Minibinder variants against 5-hydroxyisourate hydrolase

Target, 5-hydroxyisourate hydrolase: MADGNGERSHITTHILDTGTGRPASGVKATLEAKTASGWQEIGSGSTDADGRIKNLGPVQVEAGRYRISFETGGYFGKQGTESFFPAVSIDFFVNDVDEHYHVPLLISPFAYSTYRGS

Starting minibinder: SKEKEKLYLEIFYRFHSVVAEDKKAFKTGKAIKKYLQTERLFNLQKYILEDLGLSDKDFEEYKKLIKSLN

A model of the two together, with the target as the first chain:
Amino acid sequence: MADGNGERSHITTHILDTGTGRPASGVKATLEAKTASGWQEIGSGSTDADGRIKNLGPVQVEAGRYRISFETGGYFGKQGTESFFPAVSIDFFVNDVDEHYHVPLLISPFAYSTYRGS
Amino acid sequence: SKEKEKLYLEIFYRFHSVVAEDKKAFKTGKAIKKYLQTERLFNLQKYILEDLGLSDKDFEEYKKLIKSLN
């Protein structure tokens, strides 16, 4: 639920690191919308101490196709941890603009999982 | 309820599968299952429940269910 100086982004994420057992802080992510000419960046940021990104993108998006790309390789590299994926990109649809879209990512060096939250 | 218990098991086994792929050194699913019930890993699982809109009370029920699988 949005509060304070502004409303939360229509699309949110939360990154959890199963190797450390903690939220993944300092993961860079880019949010893109699919357009006729390709992918258009509509937001970006890095995860905070809770594994979340404040102001990832617009408060309201139109129906369409979106992609969040997470720089997980850089994250594990800063820890000196070998990992398999240079990045993780998750495509998804926004069909009902009145719903919130929470797209968390569960990561480890050699595996990941995503799901739709609320 | 039975529907919530199904959701809890889905959460647990999804989390288990990510850990299992990462932790080659674990020899059995029982060893992974015990590892996932540590305080640190339960706290991470709490974040997953929160992401799904579940409460702290739901998390206590979740822990009780998962511990009963041992």

All structures and binding outcomes here are computed predictions, not measurements.

1. We begin with L41P+D51L, both in binder helix 3. Leu41 only grazes target Thr18, whereas Asp51 hydrogen-bonds to target His14, His102 and Tyr115 and forms a salt bridge with Arg52. Our calculations indicate that the pair disfavors complex formation, so the starting design remains the parent sequence, the best so far and the base for the next step. No reliable complex emerges. Proline may disrupt the helix, and leucine cannot replace the polar bonds of a carboxylate.

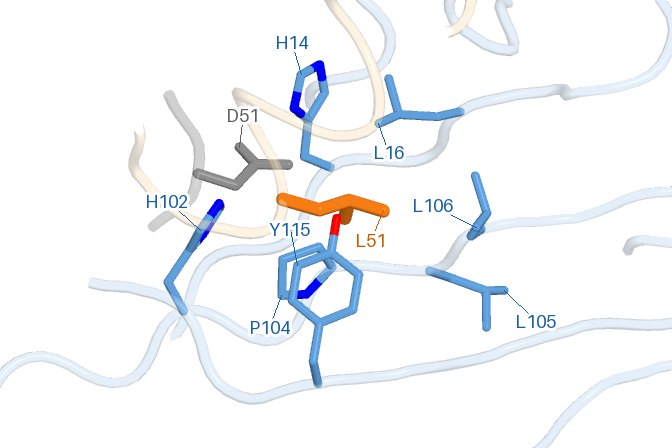
D51L near target His14, His102 and Tyr115, with the old side chain gray, the new one orange and target residues blue. The close-ups each come from a single predicted structure, whose polar contacts are dashed; some don't hold up in repeat predictions, and the text doesn't count them.

2. Next is D22S+R40E. The binder's loop residue Asp22 rests against target Ser108 and Pro109, while Arg40 hydrogen-bonds to the backbone of target Gly19 and Thr20. One would expect this variant to bind about as tightly as the parent sequence, which is retained. Both new side chains only skim the target, and binder Tyr35 gains a hydrogen bond to the backbone of target Thr18. The original contacts appear dispensable, or are compensated.

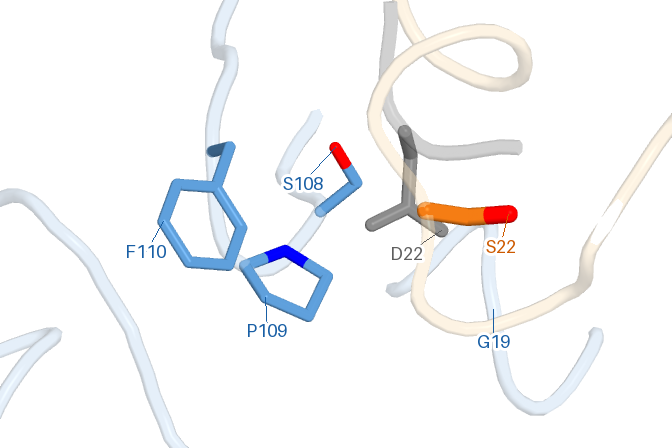
D22S beside target Ser108, Pro109 and Phe110.

3. In K23Y+I48L, binder Lys23 starts without a lasting contact, and Ile48 in helix 3 lies against target Leu106 and Tyr115. Predicted recognition of the target is essentially unchanged, and neither mutation is kept. Tyr23 brushes target Phe110, while Leu48 still meets target Tyr115. Exchanging one aliphatic side chain for another of equal size probably changes little.

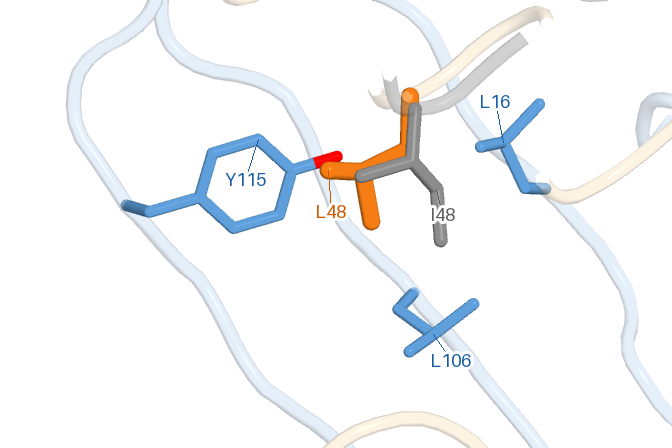
I48L with target Leu16, Leu106 and Tyr115.

4. E10F+E21K replaces two glutamates in binder helix 1. Glu10 has no consistent partner, and Glu21 touches target Ala111. In the models the change seems to help greatly, and this variant becomes the parent sequence. Phe10 now lies against target Tyr115, as does binder Arg14, while Lys21 keeps the contact with target Ala111. Burying an aromatic ring against tyrosine is a plausible reason, although the mutations arrive together and the shift in charge may also contribute.

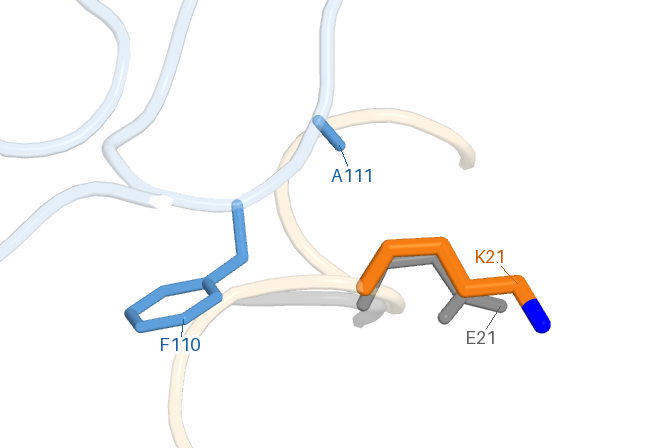
E21K next to target Phe110 and Ala111.

5. F10Q+Y47K exchanges two binder aromatics: Phe10, on target Tyr115, and Tyr47, which covers target His14, Leu16 and Pro23. Introducing the pair is predicted to lower binding sharply, so the parent sequence stands. The binder can no longer be placed with confidence. Flexible polar side chains probably cover these surfaces poorly, but we cannot divide the loss between them.

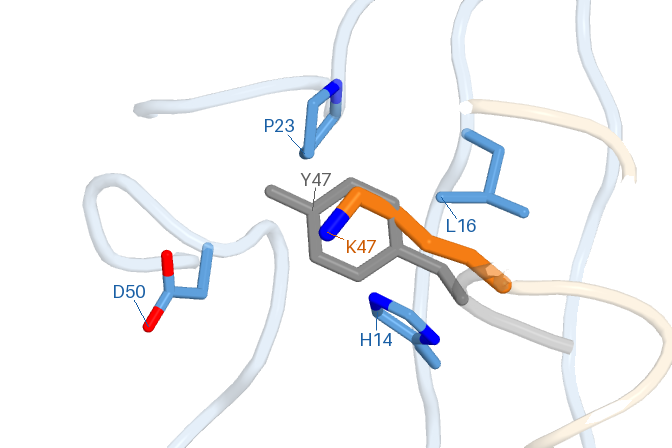
Y47K with target His14, Leu16, Pro23 and Asp50.

6. Consider L44V+D51E in binder helix 3. Leu44 sits among target Leu16, Thr18, Gly21, Arg22 and Pro23, and Asp51 bonds to target His14, His102 and Arg52. Relative to the parent sequence, the pair seems to strongly disfavor the modelled complex and is dropped. No dependable binding mode is found. Both mutations look conservative, yet valine has less reach than leucine, and the extra methylene of glutamate may misplace the carboxylate.

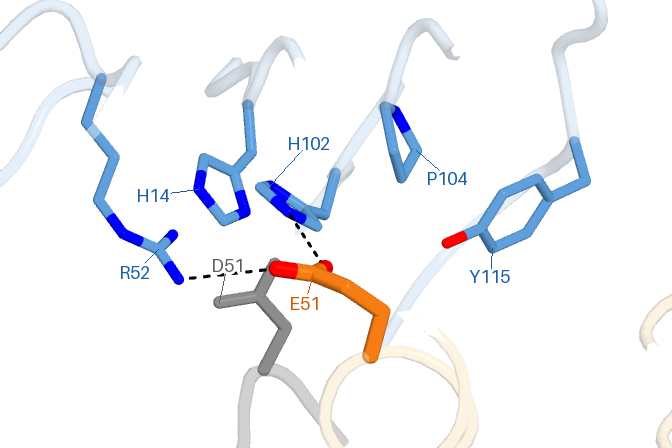
D51E among target His14, Arg52 and His102.

7. This step makes K23R+R40W. In the current parent sequence, binder Lys23 forms a salt bridge with target Glu82 and touches Phe110, while binder Arg40 lies on target Gly21, near the like charge of Arg22. Our calculations indicate that complex formation is heavily disfavored, and the variant is set aside. Its placement is uncertain, so contacts offer no explanation. Both positions accepted other residues earlier, and tryptophan may simply be too bulky beside this target loop.

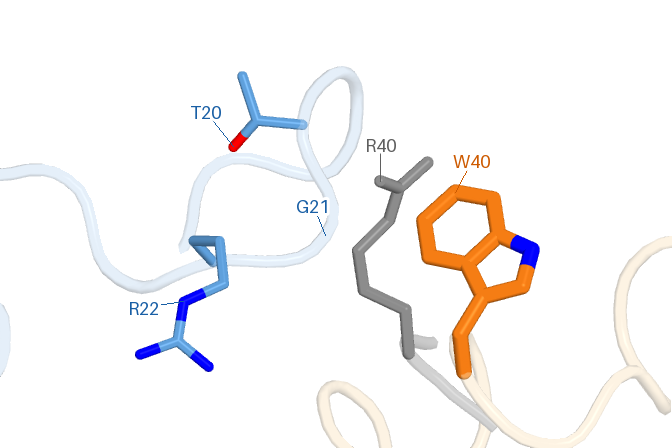
R40W beside target Thr20, Gly21 and Arg22.

8. V18M+D22H alters binder helix 1 and the following loop. Val18 is surrounded by target Thr18, Leu106, Ile107, Ser108, Ala111, Tyr112 and Ser113, whereas Asp22 now only grazes target Pro109 and Phe110. One would expect this variant to bind far more weakly than the parent sequence, which stays. The model cannot settle on a complex. Since position 22 tolerated serine, the likelier cause is a long methionine overfilling the hollow that holds valine.

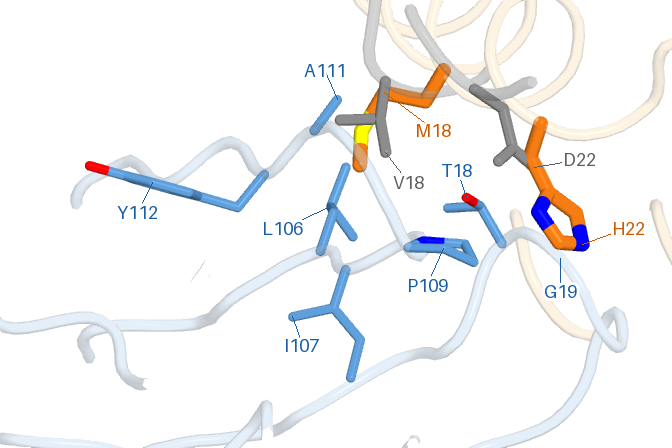
V18M and D22H with target Thr18, Leu106, Pro109 and Ala111.

9. Now take G29D+I48A. Gly29 in binder helix 2 makes no sustained contact, and Ile48 touches target Leu16 and Leu106. Predicted recognition of the target is better, and both mutations enter the parent sequence. Asp29 stays off the interface, and Ala48 only brushes target Leu16 and Tyr115. However, binder Ile11 now reaches target Tyr115, and binder Arg14 hydrogen-bonds to the backbone of target Thr114. A smaller residue at 48 may let helix 1 settle closer, or replacing glycine may steady helix 2.

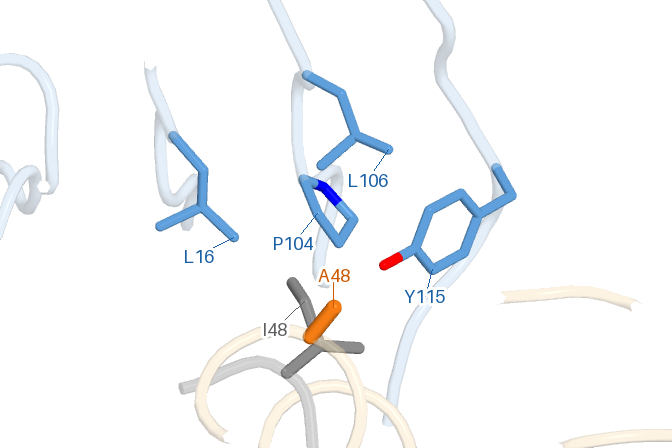
I48A with target Leu16, Pro104, Leu106 and Tyr115.

10. R14P+R40Y replaces two binder arginines. Arg14 hydrogen-bonds to target Ser113 and the Thr114 backbone and lies along Tyr115, while Arg40 touches target Gly21. The change seems to hurt badly in the prediction and is not carried forward. No convincing complex results. Proline would remove the side-chain bonds and probably kink helix 1, and tyrosine, like tryptophan, may fit poorly at position 40.

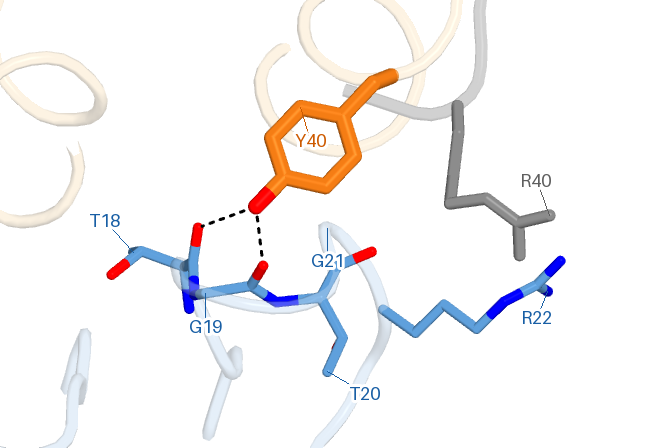
R40Y beside the target segment from Thr18 to Arg22.

11. V18L+L44S changes binder Val18, in the hollow by target Leu106 and Ala111, and binder Leu44, over target Leu16 and Pro23. Introducing these mutations is expected to lower binding greatly, and the parent sequence is kept. Leu18 holds no lasting contact with the target, and Ser44 touches only target Gly21. Leucine may be too large for the first site, and serine too small and polar for the second.

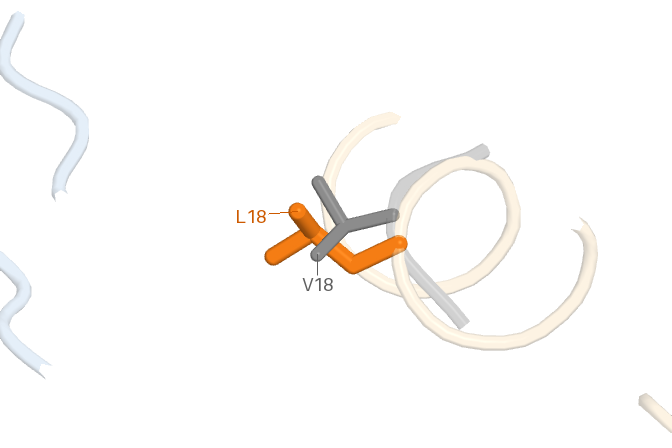
V18L, with the parent binder overlaid on the variant.

12. F15Y+V18I makes two small additions to binder helix 1. Phe15 contacts target Thr18 and Leu106, both of which also line the site of binder Val18. Relative to the parent sequence, the pair seems to make the computed complex much less favorable, so it is discarded. The binder finds no well-defined position. This patch may lack room for an extra methyl group, or a partner for a buried hydroxyl.

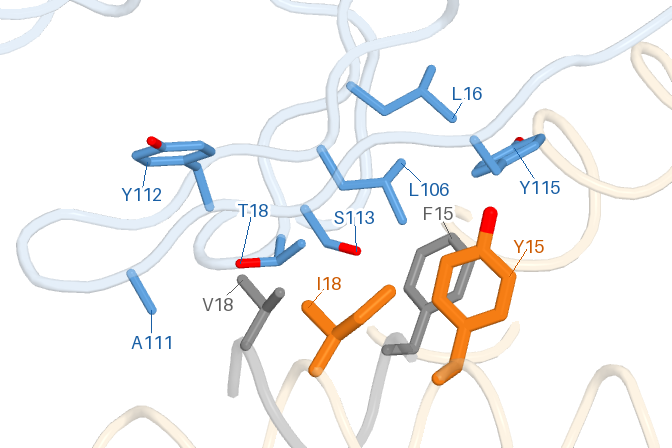
F15Y and V18I with target Leu16, Thr18, Leu106 and Ala111.

13. In K21A+A25R, Lys21 at the end of binder helix 1 starts against target Ala111, and the binder's loop residue Ala25 has no regular partner. Our calculations indicate that the pair favors complex formation, and it joins the parent sequence. Ala21 touches target Phe110 as well as Ala111, and Arg25 hydrogen-bonds to the backbone of target Gly19. Alanine may suit that nonpolar surface, while arginine has the length to reach a backbone carbonyl. Either could supply the gain.

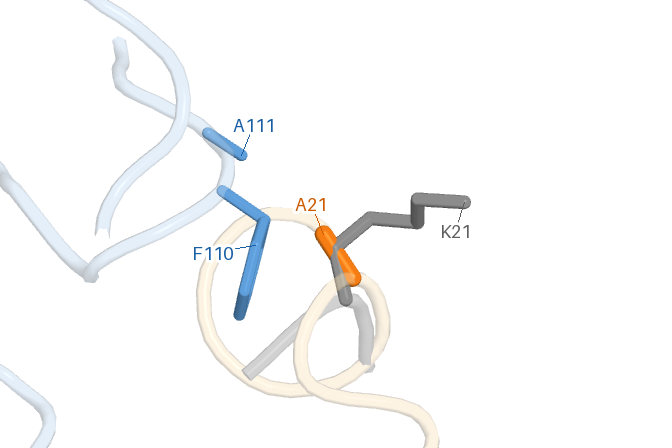
K21A next to target Phe110 and Ala111.

14. R40M+A48Y returns to binder helix 3, where Arg40 rests on target Gly21 and Ala48 lightly meets target Leu16 and Tyr115. One would expect much weaker binding than with the parent sequence, which is unchanged. There is no trustworthy model of the complex. Position 48 has accommodated isoleucine, leucine and alanine, so a tyrosine ring may exceed the available space, though a cost from Met40 cannot be excluded.

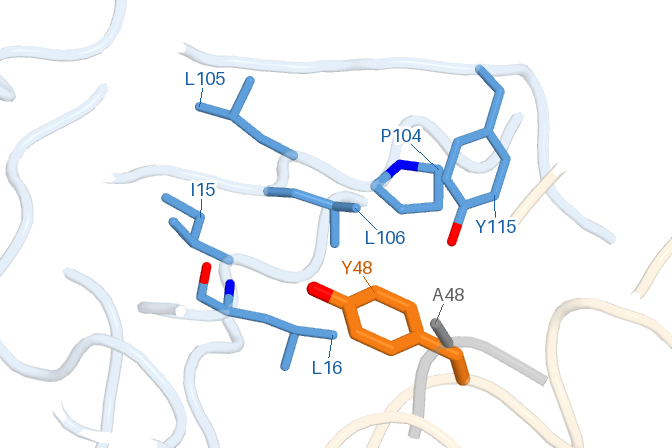
A48Y overlaid on the parent complex, with target Leu16, Pro104, Leu106 and Tyr115.

15. With D22M+Y47E, we replace binder Asp22, on target Phe110, and binder Tyr47, over target His14, Leu16 and Pro23. Modelled recognition of the target is about the same, so the parent sequence stays. Met22 lies against target Gly19, Ser108 and Pro109. Glu47 still touches target His14 and Leu16 and adds a hydrogen bond to the histidine. These new contacts may offset the loss of the ring.

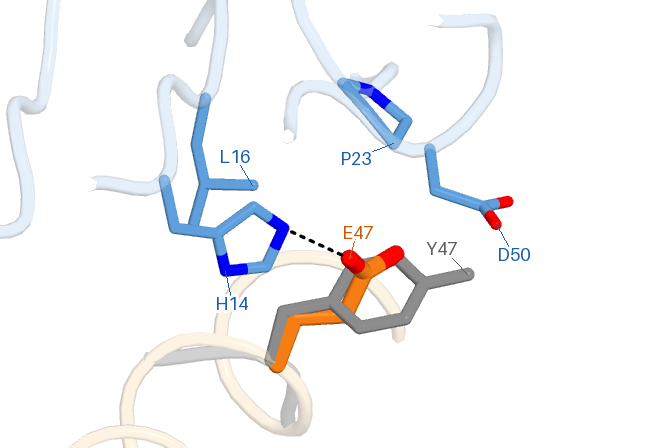
Y47E with target His14, Leu16, Pro23 and Asp50.

16. D22A+Y47F trims the same binder residues, Asp22 by target Phe110 and Tyr47 by target His14, Leu16 and Pro23. The change seems to hurt predicted binding severely and is not kept. Phe47 preserves the ring's contacts, but Ala22 loses touch with the target, and binder Val18 parts from target Leu106. The contacts do not readily explain so large a loss. A polar tip at 47, shared by tyrosine and glutamate, might matter.

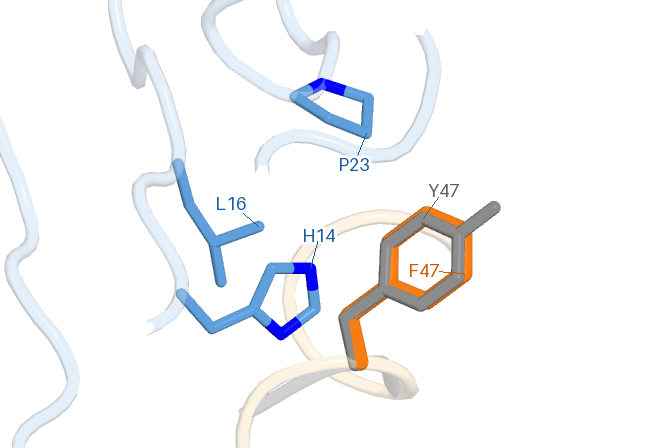
Y47F with target His14, Leu16 and Pro23.

17. Next comes D51L+G53N. Binder Asp51 bonds to target His14, His102 and Arg52, while Gly53, in the loop after helix 3, grazes target Ser118. Introducing the pair is predicted to lower binding, and the parent sequence holds. Leu51 still touches target His14 and Pro104 but loses the histidine hydrogen bonds and the salt bridge. Asn53 remains marginal, and binder Leu52 loses its backbone bond to target Ser118. Together with step 1, this suggests that nonpolar contact cannot replace the aspartate's network.

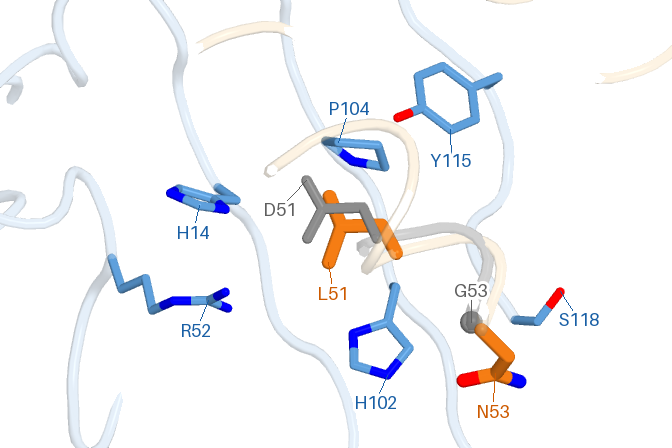
D51L and G53N with target His14, Arg52, His102 and Ser118.

18. V18N+A48V changes binder Val18, enclosed by target Thr18, Leu106 and their neighbors, and binder Ala48, just within reach of target Leu16 and Tyr115. Relative to the parent sequence, the pair seems to strongly disfavor the predicted complex and is dropped. Asn18 hydrogen-bonds to target Thr18, Ser108 and the Leu106 backbone, and Val48 meets target Tyr115. Meanwhile, binder Phe10 and Ile11 leave that tyrosine, and binder Arg14 loses its bond to target Ser113. The new hydrogen bonds probably fail to repay the cost of burying an amide, and either mutation may displace helix 1.

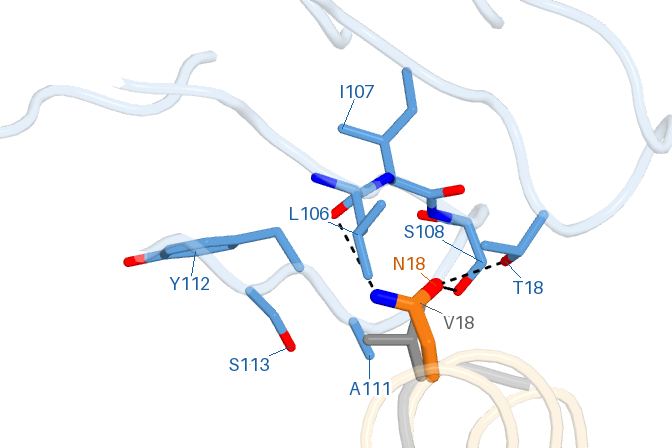
V18N among target Thr18, Leu106, Ser108 and Ala111.

19. F15R+L44S replaces binder Phe15, on target Thr18 and Leu106, and binder Leu44, on target Leu16, Gly21, Arg22 and Pro23. Predicted recognition of the target is far poorer, and the parent sequence is retained. No credible bound arrangement appears. Arginine would bring a charge into a largely nonpolar patch, and serine probably leaves the leucine's site uncovered, as in step 11.

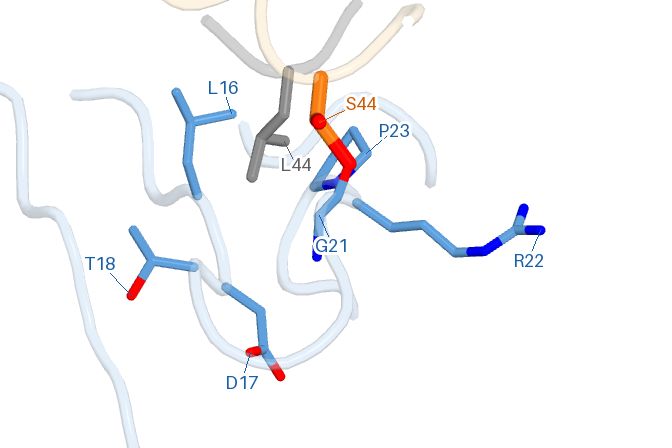
L44S with target Leu16, Gly21, Arg22 and Pro23.

The best design overall is the variant from step 13, which is predicted to bind far better than the start. It carries E10F+E21A+A25R+G29D+I48A, with position 21 passing through lysine on the way.

Final sequence: SKEKEKLYLFIFYRFHSVVAADKKRFKTDKAIKKYLQTERLFNLQKYALEDLGLSDKDFEEYKKLIKSLN

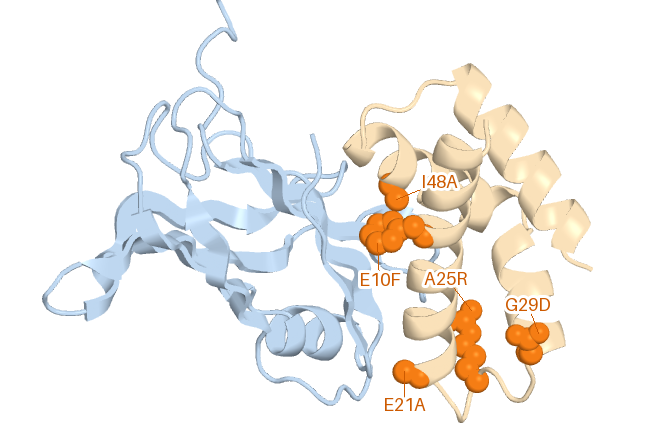
The whole final complex, with the target pale blue, the binder pale orange and side chains that differ from the start as orange spheres.

The predictions favor a binder that lays helices 1 and 3 across the strands bearing target Leu16 and Leu106 and the adjoining loops. Because mutations came in pairs, the preference at each position is an inference. In binder helix 1, the models favor valine at 18 for the hollow by target Leu106 and Ala111, phenylalanine at 15 beside it, an aromatic ring at 10 against target Tyr115, and arginine at 14 to bond with target Ser113 and Thr114. In helix 3, they favor leucine at 44 over target Leu16 and Pro23, and aspartate at 51 facing target His14, His102 and Arg52. Tyrosine suits binder position 47, although glutamate serves about as well alongside Met22.

Around this core, the preferred binder has alanine at 21 and 48, arginine at 25 reaching the target backbone, and aspartate at 29 away from the interface. The predictions argue against proline in the contact helices, larger or polar residues at 18, shorter ones at 44, aromatic bulk at 40 or 48, and replacing the aspartate at 51.